Researcher: The target is a DUF4440 domain-containing protein from Acidobacteriota: MSELVLYFFAGDPHMRLAGMCTVLLCAAGLAMAQDSDASIQGKIIALEKLWNQAYKSADTKALDSILDESIVLINDDGSIQTKKEFLASVKASNAQEQQVAPEALKVNVHGNVAIASGVLRVKGVEGGKPYTRRERFVDTWLHKGENWVCIATNATPIH

The starting design is a 63-residue minibinder: NEEIESLKKQIPKQKAKLRKLKRELAENDSDEIRKQIEDLEIFIKILEQDLEEEEEEAREAEA

Predicted complex (target, then binder):
């Protein structure tokens, strides 16, 4: 009796079962893809904010945890640093700088890679004189194991 | 407001750094330490001004 009901569904009971399985698989796949990208965007935004706060407070332990050992750091003047050089410069800094929280954050997810961009305003004092500058950055994040780590960062001055 | 919270955390840390530099200056007078103190005093003033401005804007937005 139950098999007769299946055969009455458009004369295609196998097609209906396959269609339901296909719909379930497609829906599950689509839902997982959407949640994964949105979840990753939220994680990367949180990591960018963590970076900004850790940098401002010279928290080299927090910075060490979010930066890959092979990271390429390109500063706004075109100079390049290794992770070790960057962490040493943060720890040793006598410059009085504050980065304002990143603005216009945008995160594009590409599987295990996320590209974050945004704008920073930097305020500081040097030689008794206050200064302000702006820079646009792009950061490349990689999912390694259970964590996301930054593998490349580049900043460009904006006038 | 995230900016207000950030400033409220940063200002005490910078004031503690200033106290440390002033102790170092008293022990080892140097032009470099004097310069760092001068720059840090100006920087703390900027942070305090920024905090006051952010708090005023938040109060005005609520009115």
């Amino acid at each position: 009796m139950s098999e007769l009901v299946l055969y009455f569904f458009a004369g295609d009971p196998h097609m209906r079962l396959a269609g339901m399985c296909t719909v379930l698989l497609c829906a599950a796949g689509l839902a997982m893809a959407q949640d994964s990208d949105a979840s990753i965007q939220g994680k990367i935004i949180a990591l960018e904010k963590l970076w900004n706060q850790a940098y401002k407070s010279a928290d080299t332990k927090a910075l060490d945890s979010i930066l890959d050992e092979s990271i390429v750091l390109i500063n706004d003047d075109g100079s390049i640093q290794t992770k070790k050089e960057f962490l040493a410069s943060v720890k040793a800094s006598n410059a009085q700088e504050q980065q304002v929280a990143p603005e216009a954050l945008k995160v594009n997810v590409h599987g295990n890679v996320a590209i974050a961009s945004g704008v920073l305003r930097v305020k500081g004092v040097e030689g008794g004189k206050p200064y302000t500058r702006r820079e646009r950055f792009v950061d490349t994040w990689l999912h390694k194991g259970e964590n996301w780590v930054c593998i490349a960062t580049n900043a460009t001055p904006i006038h | 407001n995230e900016e207000i919270e950030s400033l409220k955390k940063q200002i005490p840390k910078q004031k503690a750094k200033l106290r440390k530099l002033k102790r170092e200056l008293a022990e080892n007078d140097s032009d470099e330490i004097r310069k760092q103190i001068e720059d840090l005093e100006i920087f703390i003033k900027i942070l305090e001004q920024d905090l006051e401005e952010e708090e005023e804007e938040a109060r005005e937005a609520e009115a």

How does it sit?

Modeller: Structures and binding changes alike are computed here, not measured. Binder helix 1 touches the target's K49, K56, S57 and Q98. On helix 2, F43 lies across the target's Q96–Q98, G124 and V125, D39 hydrogen-bonds to the backbone of its G127–G128 loop, and D50 pairs with its K123. Each mutant is compared with the template, the best design so far.

Researcher: Is predicted binding worse or better with Q10V/F43L?

Modeller: Better, and this becomes the template. V10 trades a hydrogen bond to the target's Q98 for packing against its K56 and Q98. L43 covers less than phenylalanine did, while binder Q14 and K17 gain hydrogen bonds to target Q98 and Q96. Smaller side chains may let the helices settle closer.

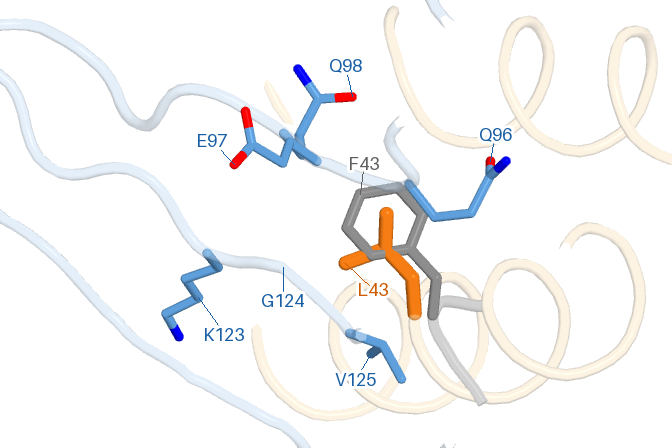
F43L beside target Q96–Q98 and K123–V125, with the old side chain gray, the new one orange and target residues blue. Only one of the repeated predictions is pictured each time, with dashes for its possible hydrogen bonds; the discussion ignores those that don't recur across predictions.

Researcher: Gain, loss or no change from E3K/V10A/Q36N/D39L?

Modeller: A large predicted loss, with no reliable pose. Leucine cannot make D39's hydrogen bonds to the target loop, and alanine offers less packing than V10, but the four mutations can't be separated.

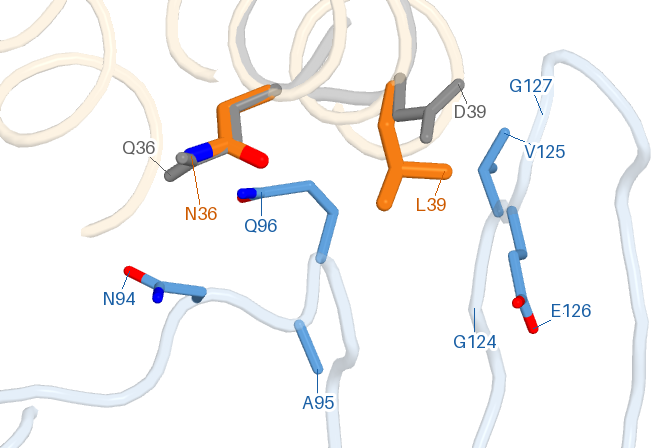
D39L and Q36N, laid onto the template's pose, near target N94–Q96 and G124–G127.

Researcher: Does Q14R/K17Y leave binding intact?

Modeller: Yes, it is predicted to improve it, and both mutations carry forward. R14 keeps glutamine's hydrogen bond to target Q98 and also reaches the backbone of K56 and N94; arginine is long and has several donors for carbonyl oxygens. Y17 gives up a hydrogen bond to target Q96 and rests its ring against K91 and A95.

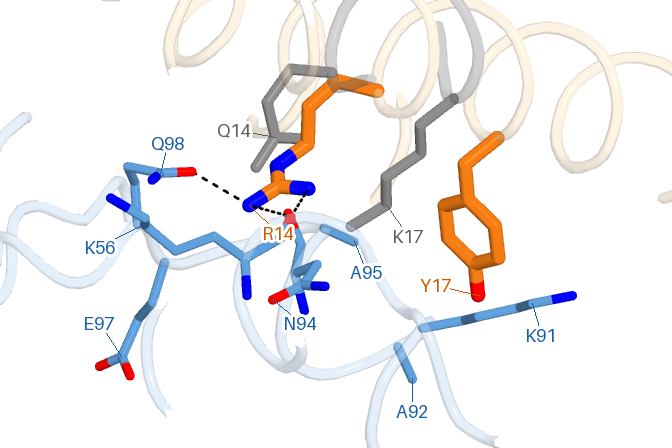
Q14R and K17Y with target K56, K91, N94, A95 and Q98.

Researcher: Is D39Y/D50Q expected to bind worse or better?

Modeller: Far worse, and the binder adopts a different pose. D39's bonds to the target loop and D50's salt bridge with target K123 are gone, and Y39 lands by target D68, S70 and I151. Those acids may help locate helix 2.

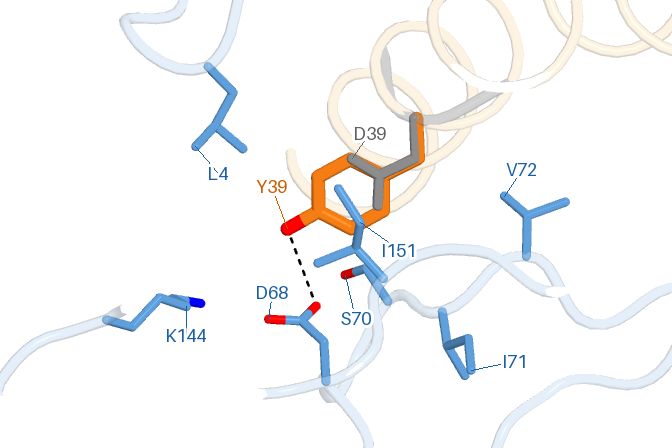
D39Y near target D68, S70 and I151, with the old binder laid onto the new pose.

Researcher: Gain, loss or no change from K13H/L43R?

Modeller: A large predicted loss. H13 still touches target S57 and adds A58. R43 leaves target Q96 and hydrogen-bonds to Q98, while binder R14 loses its bond there. The arginines may compete for that partner.

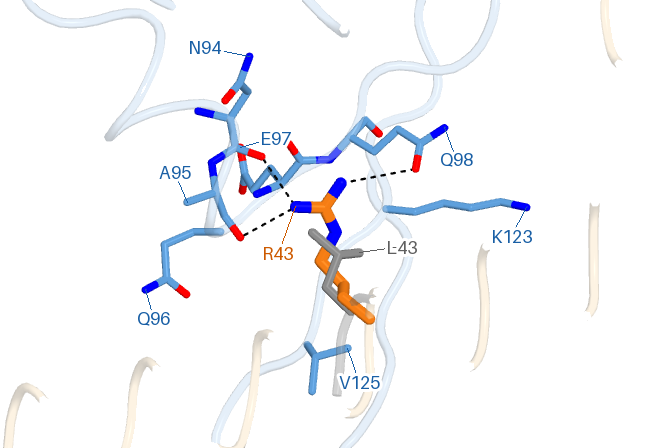
L43R among target Q96–Q98, K123 and V125.

Researcher: Does binding survive V10Q/L43F, restoring the starting residues?

Modeller: No, it is predicted to be severely impaired. F43 covers more target than leucine, and Q10 swaps packing on target K56 for a bond to Q98. But binder S6, K13 and R14 lose contacts with target K56, S57 and Q98, respectively. Extra contact on one helix seems to come at the other's expense.

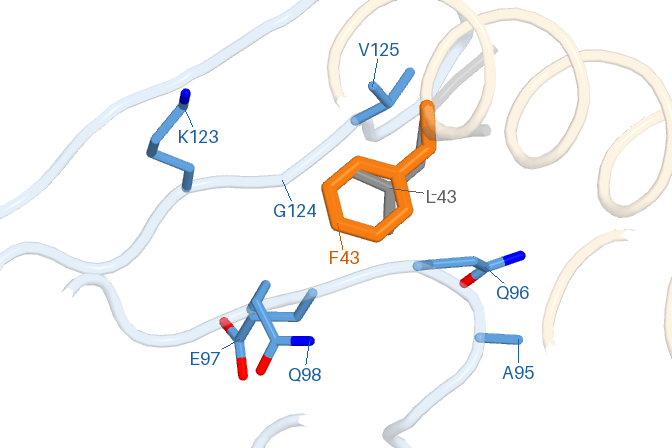
L43F against target A95–Q98, G124 and V125.

Researcher: Worse or better with V10Q/E24Q?

Modeller: Far worse, by prediction. Binder position 24 has no lasting contact either way, so V10Q is the likelier cause. Q10 keeps the packing on target K56 and bonds to Q98, and again binder R14 loses its bond there. Binder L40 also leaves target A95.

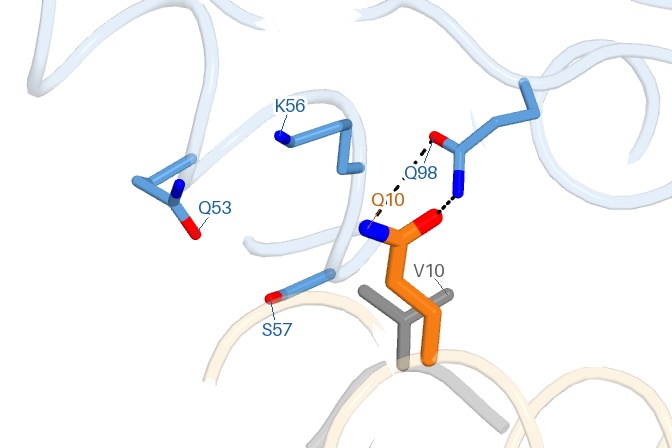
V10Q with target Q53, K56, S57 and Q98.

Researcher: What about R14E/Q36L: gain, loss or no change?

Modeller: A large predicted loss, and no dependable pose. Binder Q36 has no persistent contact in the template. Glutamate cannot replace R14 as a donor to the target's K56 and N94 backbone, which plausibly explains it.

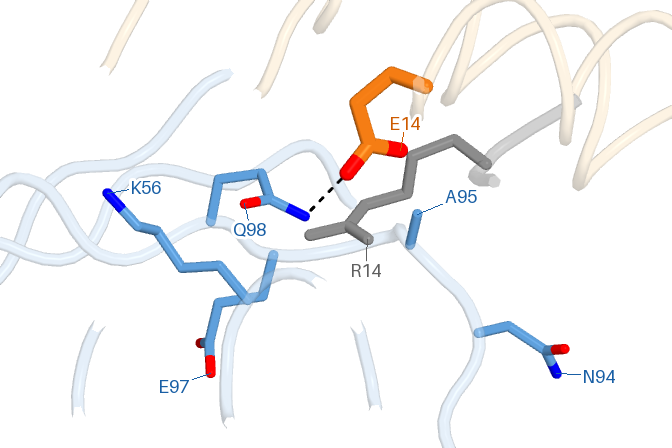
R14E near target K56, N94 and Q98.

Researcher: Does L40M/L47A leave binding intact?

Modeller: No, predicted binding falls sharply, and the pose is uncertain. In the template, L40 rests on target A95 and L47 on Q98. Alanine probably falls short of Q98, though the more flexible methionine could contribute.

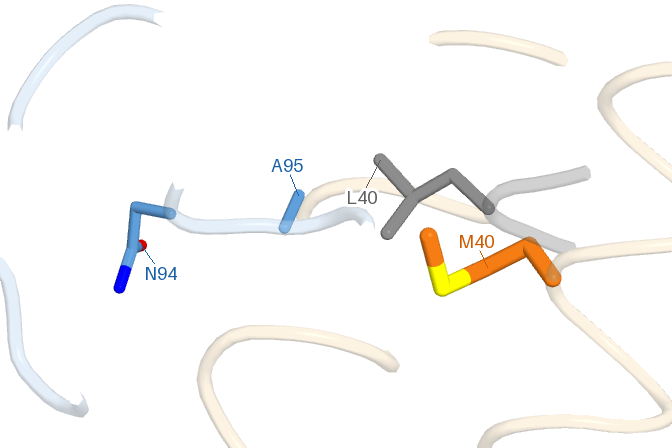
L40M beside target N94 and A95.

Researcher: Is binding worse or better with S6T/K13Q/R14A/L47A?

Modeller: It is predicted to be far worse, without a trustworthy pose. The mutations alter S6, which bonds to target Q53 and K56, and K13, which touches S57. They also strip away R14's donors and L47's bulk. No single mutation can be blamed.

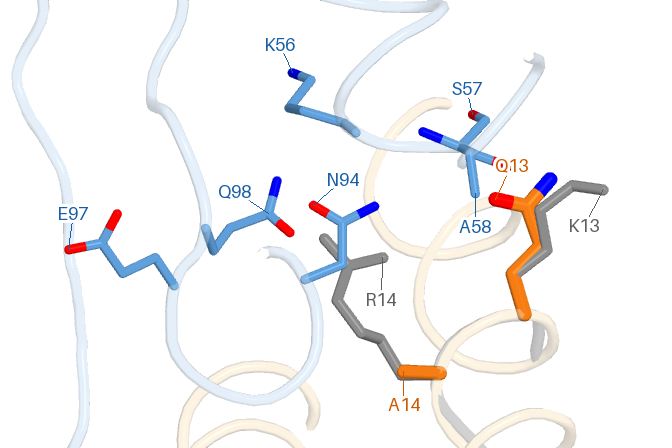
R14A and K13Q, laid onto the template's pose, near target K56, S57, N94 and Q98.

Researcher: Gain, loss or no change from E2G/K20G/L25N/L47I?

Modeller: A predicted gain, so all four enter the template. Binder positions 2, 20 and 25 make no sustained contact before or after. I47 packs against target Q98 as leucine did, and binder L43 now reaches target V125. That may reflect a snugger fit, but the contacts don't show which mutation helps.

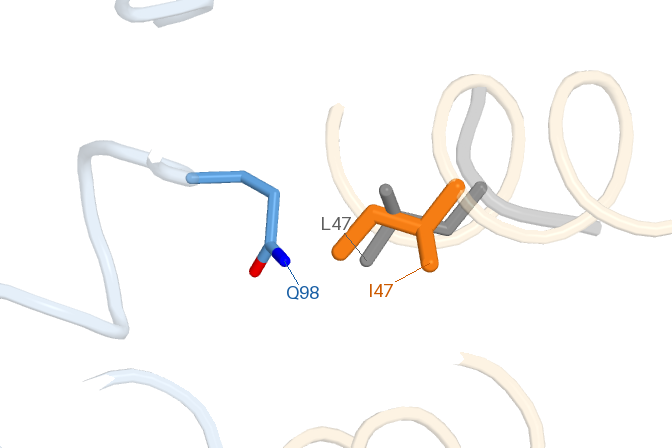
L47I beside target Q98.

Researcher: Does binding hold up with N28E/E38T?

Modeller: No, it drops steeply in the prediction, and no pose is convincing. Neither residue keeps contact with the target in the template, so contacts don't explain this. N28 lies in the loop between the binder's helices, where asparagine can favor a turn, but that is conjecture.

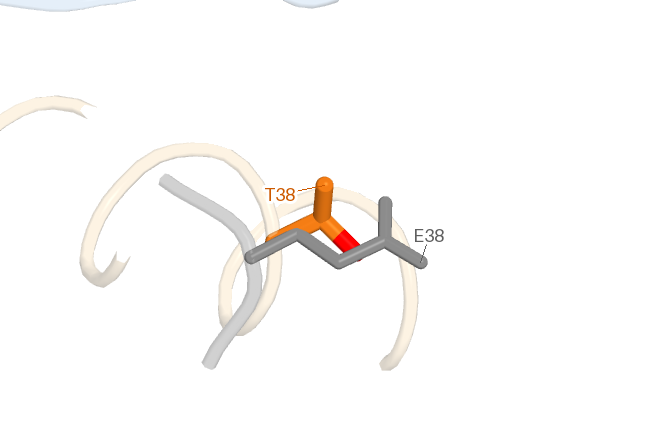
E38T, with no target residue close enough to be drawn.

Researcher: Worse or better with K13R/R14S?

Modeller: Far worse, as modelled. R13 only grazes target S57, where lysine packed and bonded to the backbone. Serine is too short for R14's bonds to target K56, N94 and Q98. Binder Y17 and L40 also lose target K91 and A95, respectively.

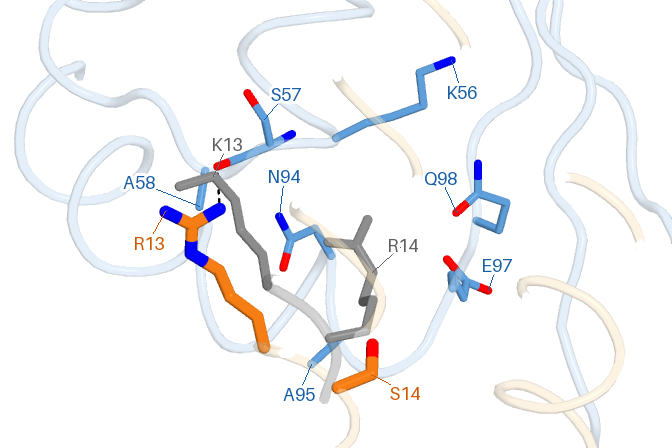
K13R and R14S near target K56, S57, N94, A95 and Q98.

Researcher: And K13R/E38T: gain, loss or no change?

Modeller: Essentially no predicted change, so the template stays. R13 reproduces lysine's packing and backbone bond at target S57, and position 38 stays clear of the target. Tolerance of this pair points to R14S and N28E as the likelier causes of the previous two losses.

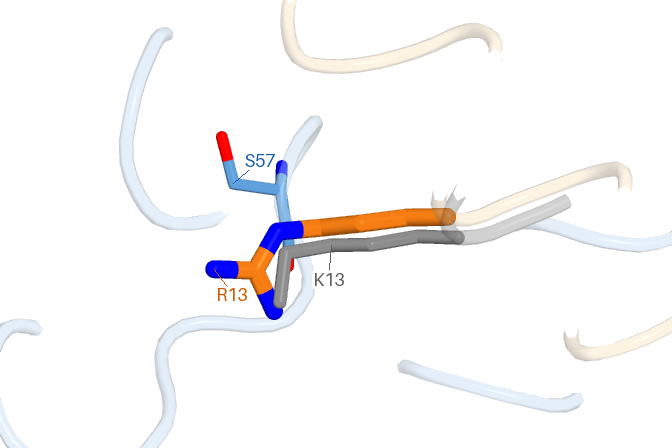
K13R beside target S57.

Researcher: Does R14L/L43I leave binding intact?

Modeller: No, it is predicted to impair it badly, leaving no reliable pose. Leucine's side chain cannot make R14's hydrogen bonds. Isoleucine may also fit differently against target Q96, E97 and V125, but its effect is not isolated.

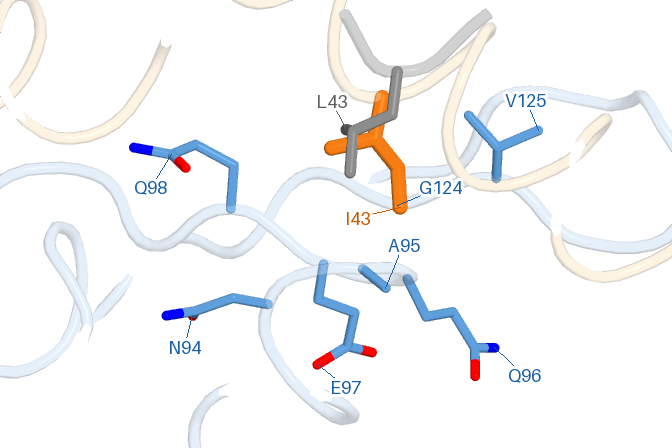
L43I, laid onto the template's pose, near target Q96–Q98 and V125.

Researcher: Is V10T/L43H expected to be worse or better?

Modeller: Far worse. T10 replaces packing on target K56 with a bond to its backbone, while binder R14 loses that backbone and shifts toward target A95 and E97. H43 keeps target V125 but loses Q96 and E97. Polar groups here may disturb R14's placement.

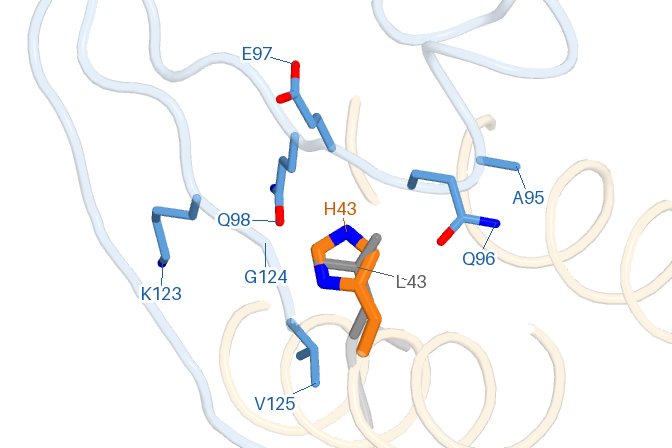
L43H with target Q96–Q98 and K123–V125.

Researcher: Gain, loss or no change from E3D/D39N/I46V/I47T?

Modeller: A large predicted loss. D3 retains the salt bridge to target K56, but N39 keeps the backbone bond to target G128 while losing G127, and V46 hardly reaches P130. T47 exchanges packing on target Q98 for a hydrogen bond. Binder S6 and R14 also lose their bonds to target K56, so several small losses may add up.

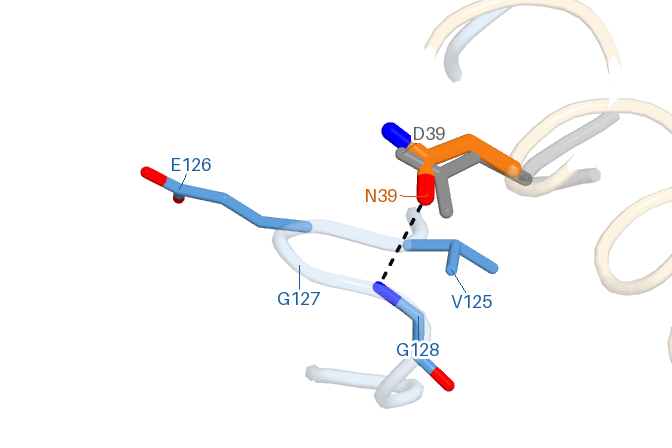
D39N beside target V125–G128.

Researcher: Which design comes out best overall?

Modeller: The one carrying Q10V/F43L, Q14R/K17Y and E2G/K20G/L25N/L47I. Its predicted binding is far better than the start's, and its interface is modelled with confidence.

Its sequence is: NGEIESLKKVIPKRKAYLRGLKRENAENDSDEIRKQIEDLEILIKIIEQDLEEEEEEAREAEA

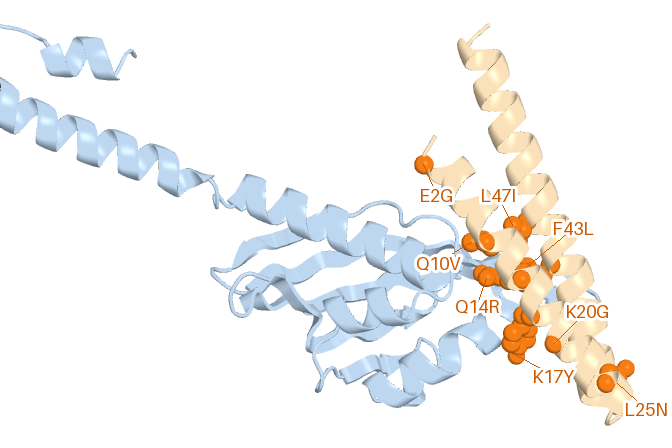
The final complex, target pale blue and binder pale orange, with side chains that differ from the start as orange spheres.

Researcher: What does this target want from a binder?

Modeller: On helix 1, the predictions favor arginine at 14, bridging the target's K56 and N94 backbone and its Q98. Around it go a compact nonpolar valine at 10, lysine or arginine at 13 for target S57, and tyrosine at 17 against target K91 and A95. Binder E3 and S6 add polar contacts to target K56.

On helix 2, they favor aliphatic packing: L40 on target A95, I42 on V125 and G128, L43 on Q96, E97 and V125, I46 on P130, and I47 on Q98. Acids flank that strip, with binder D39 bonding to the target's glycine loop and D50 pairing with its K123.

They disfavor replacing R14, polar residues at 10, aromatic or charged ones at 43, small ones at 47, and removing those acids, and they suggest care with the binder's loop at N28. These preferences are inferred from combined mutations, but one pattern recurs: a new hydrogen bond is a poor trade when R14 loses one of its own.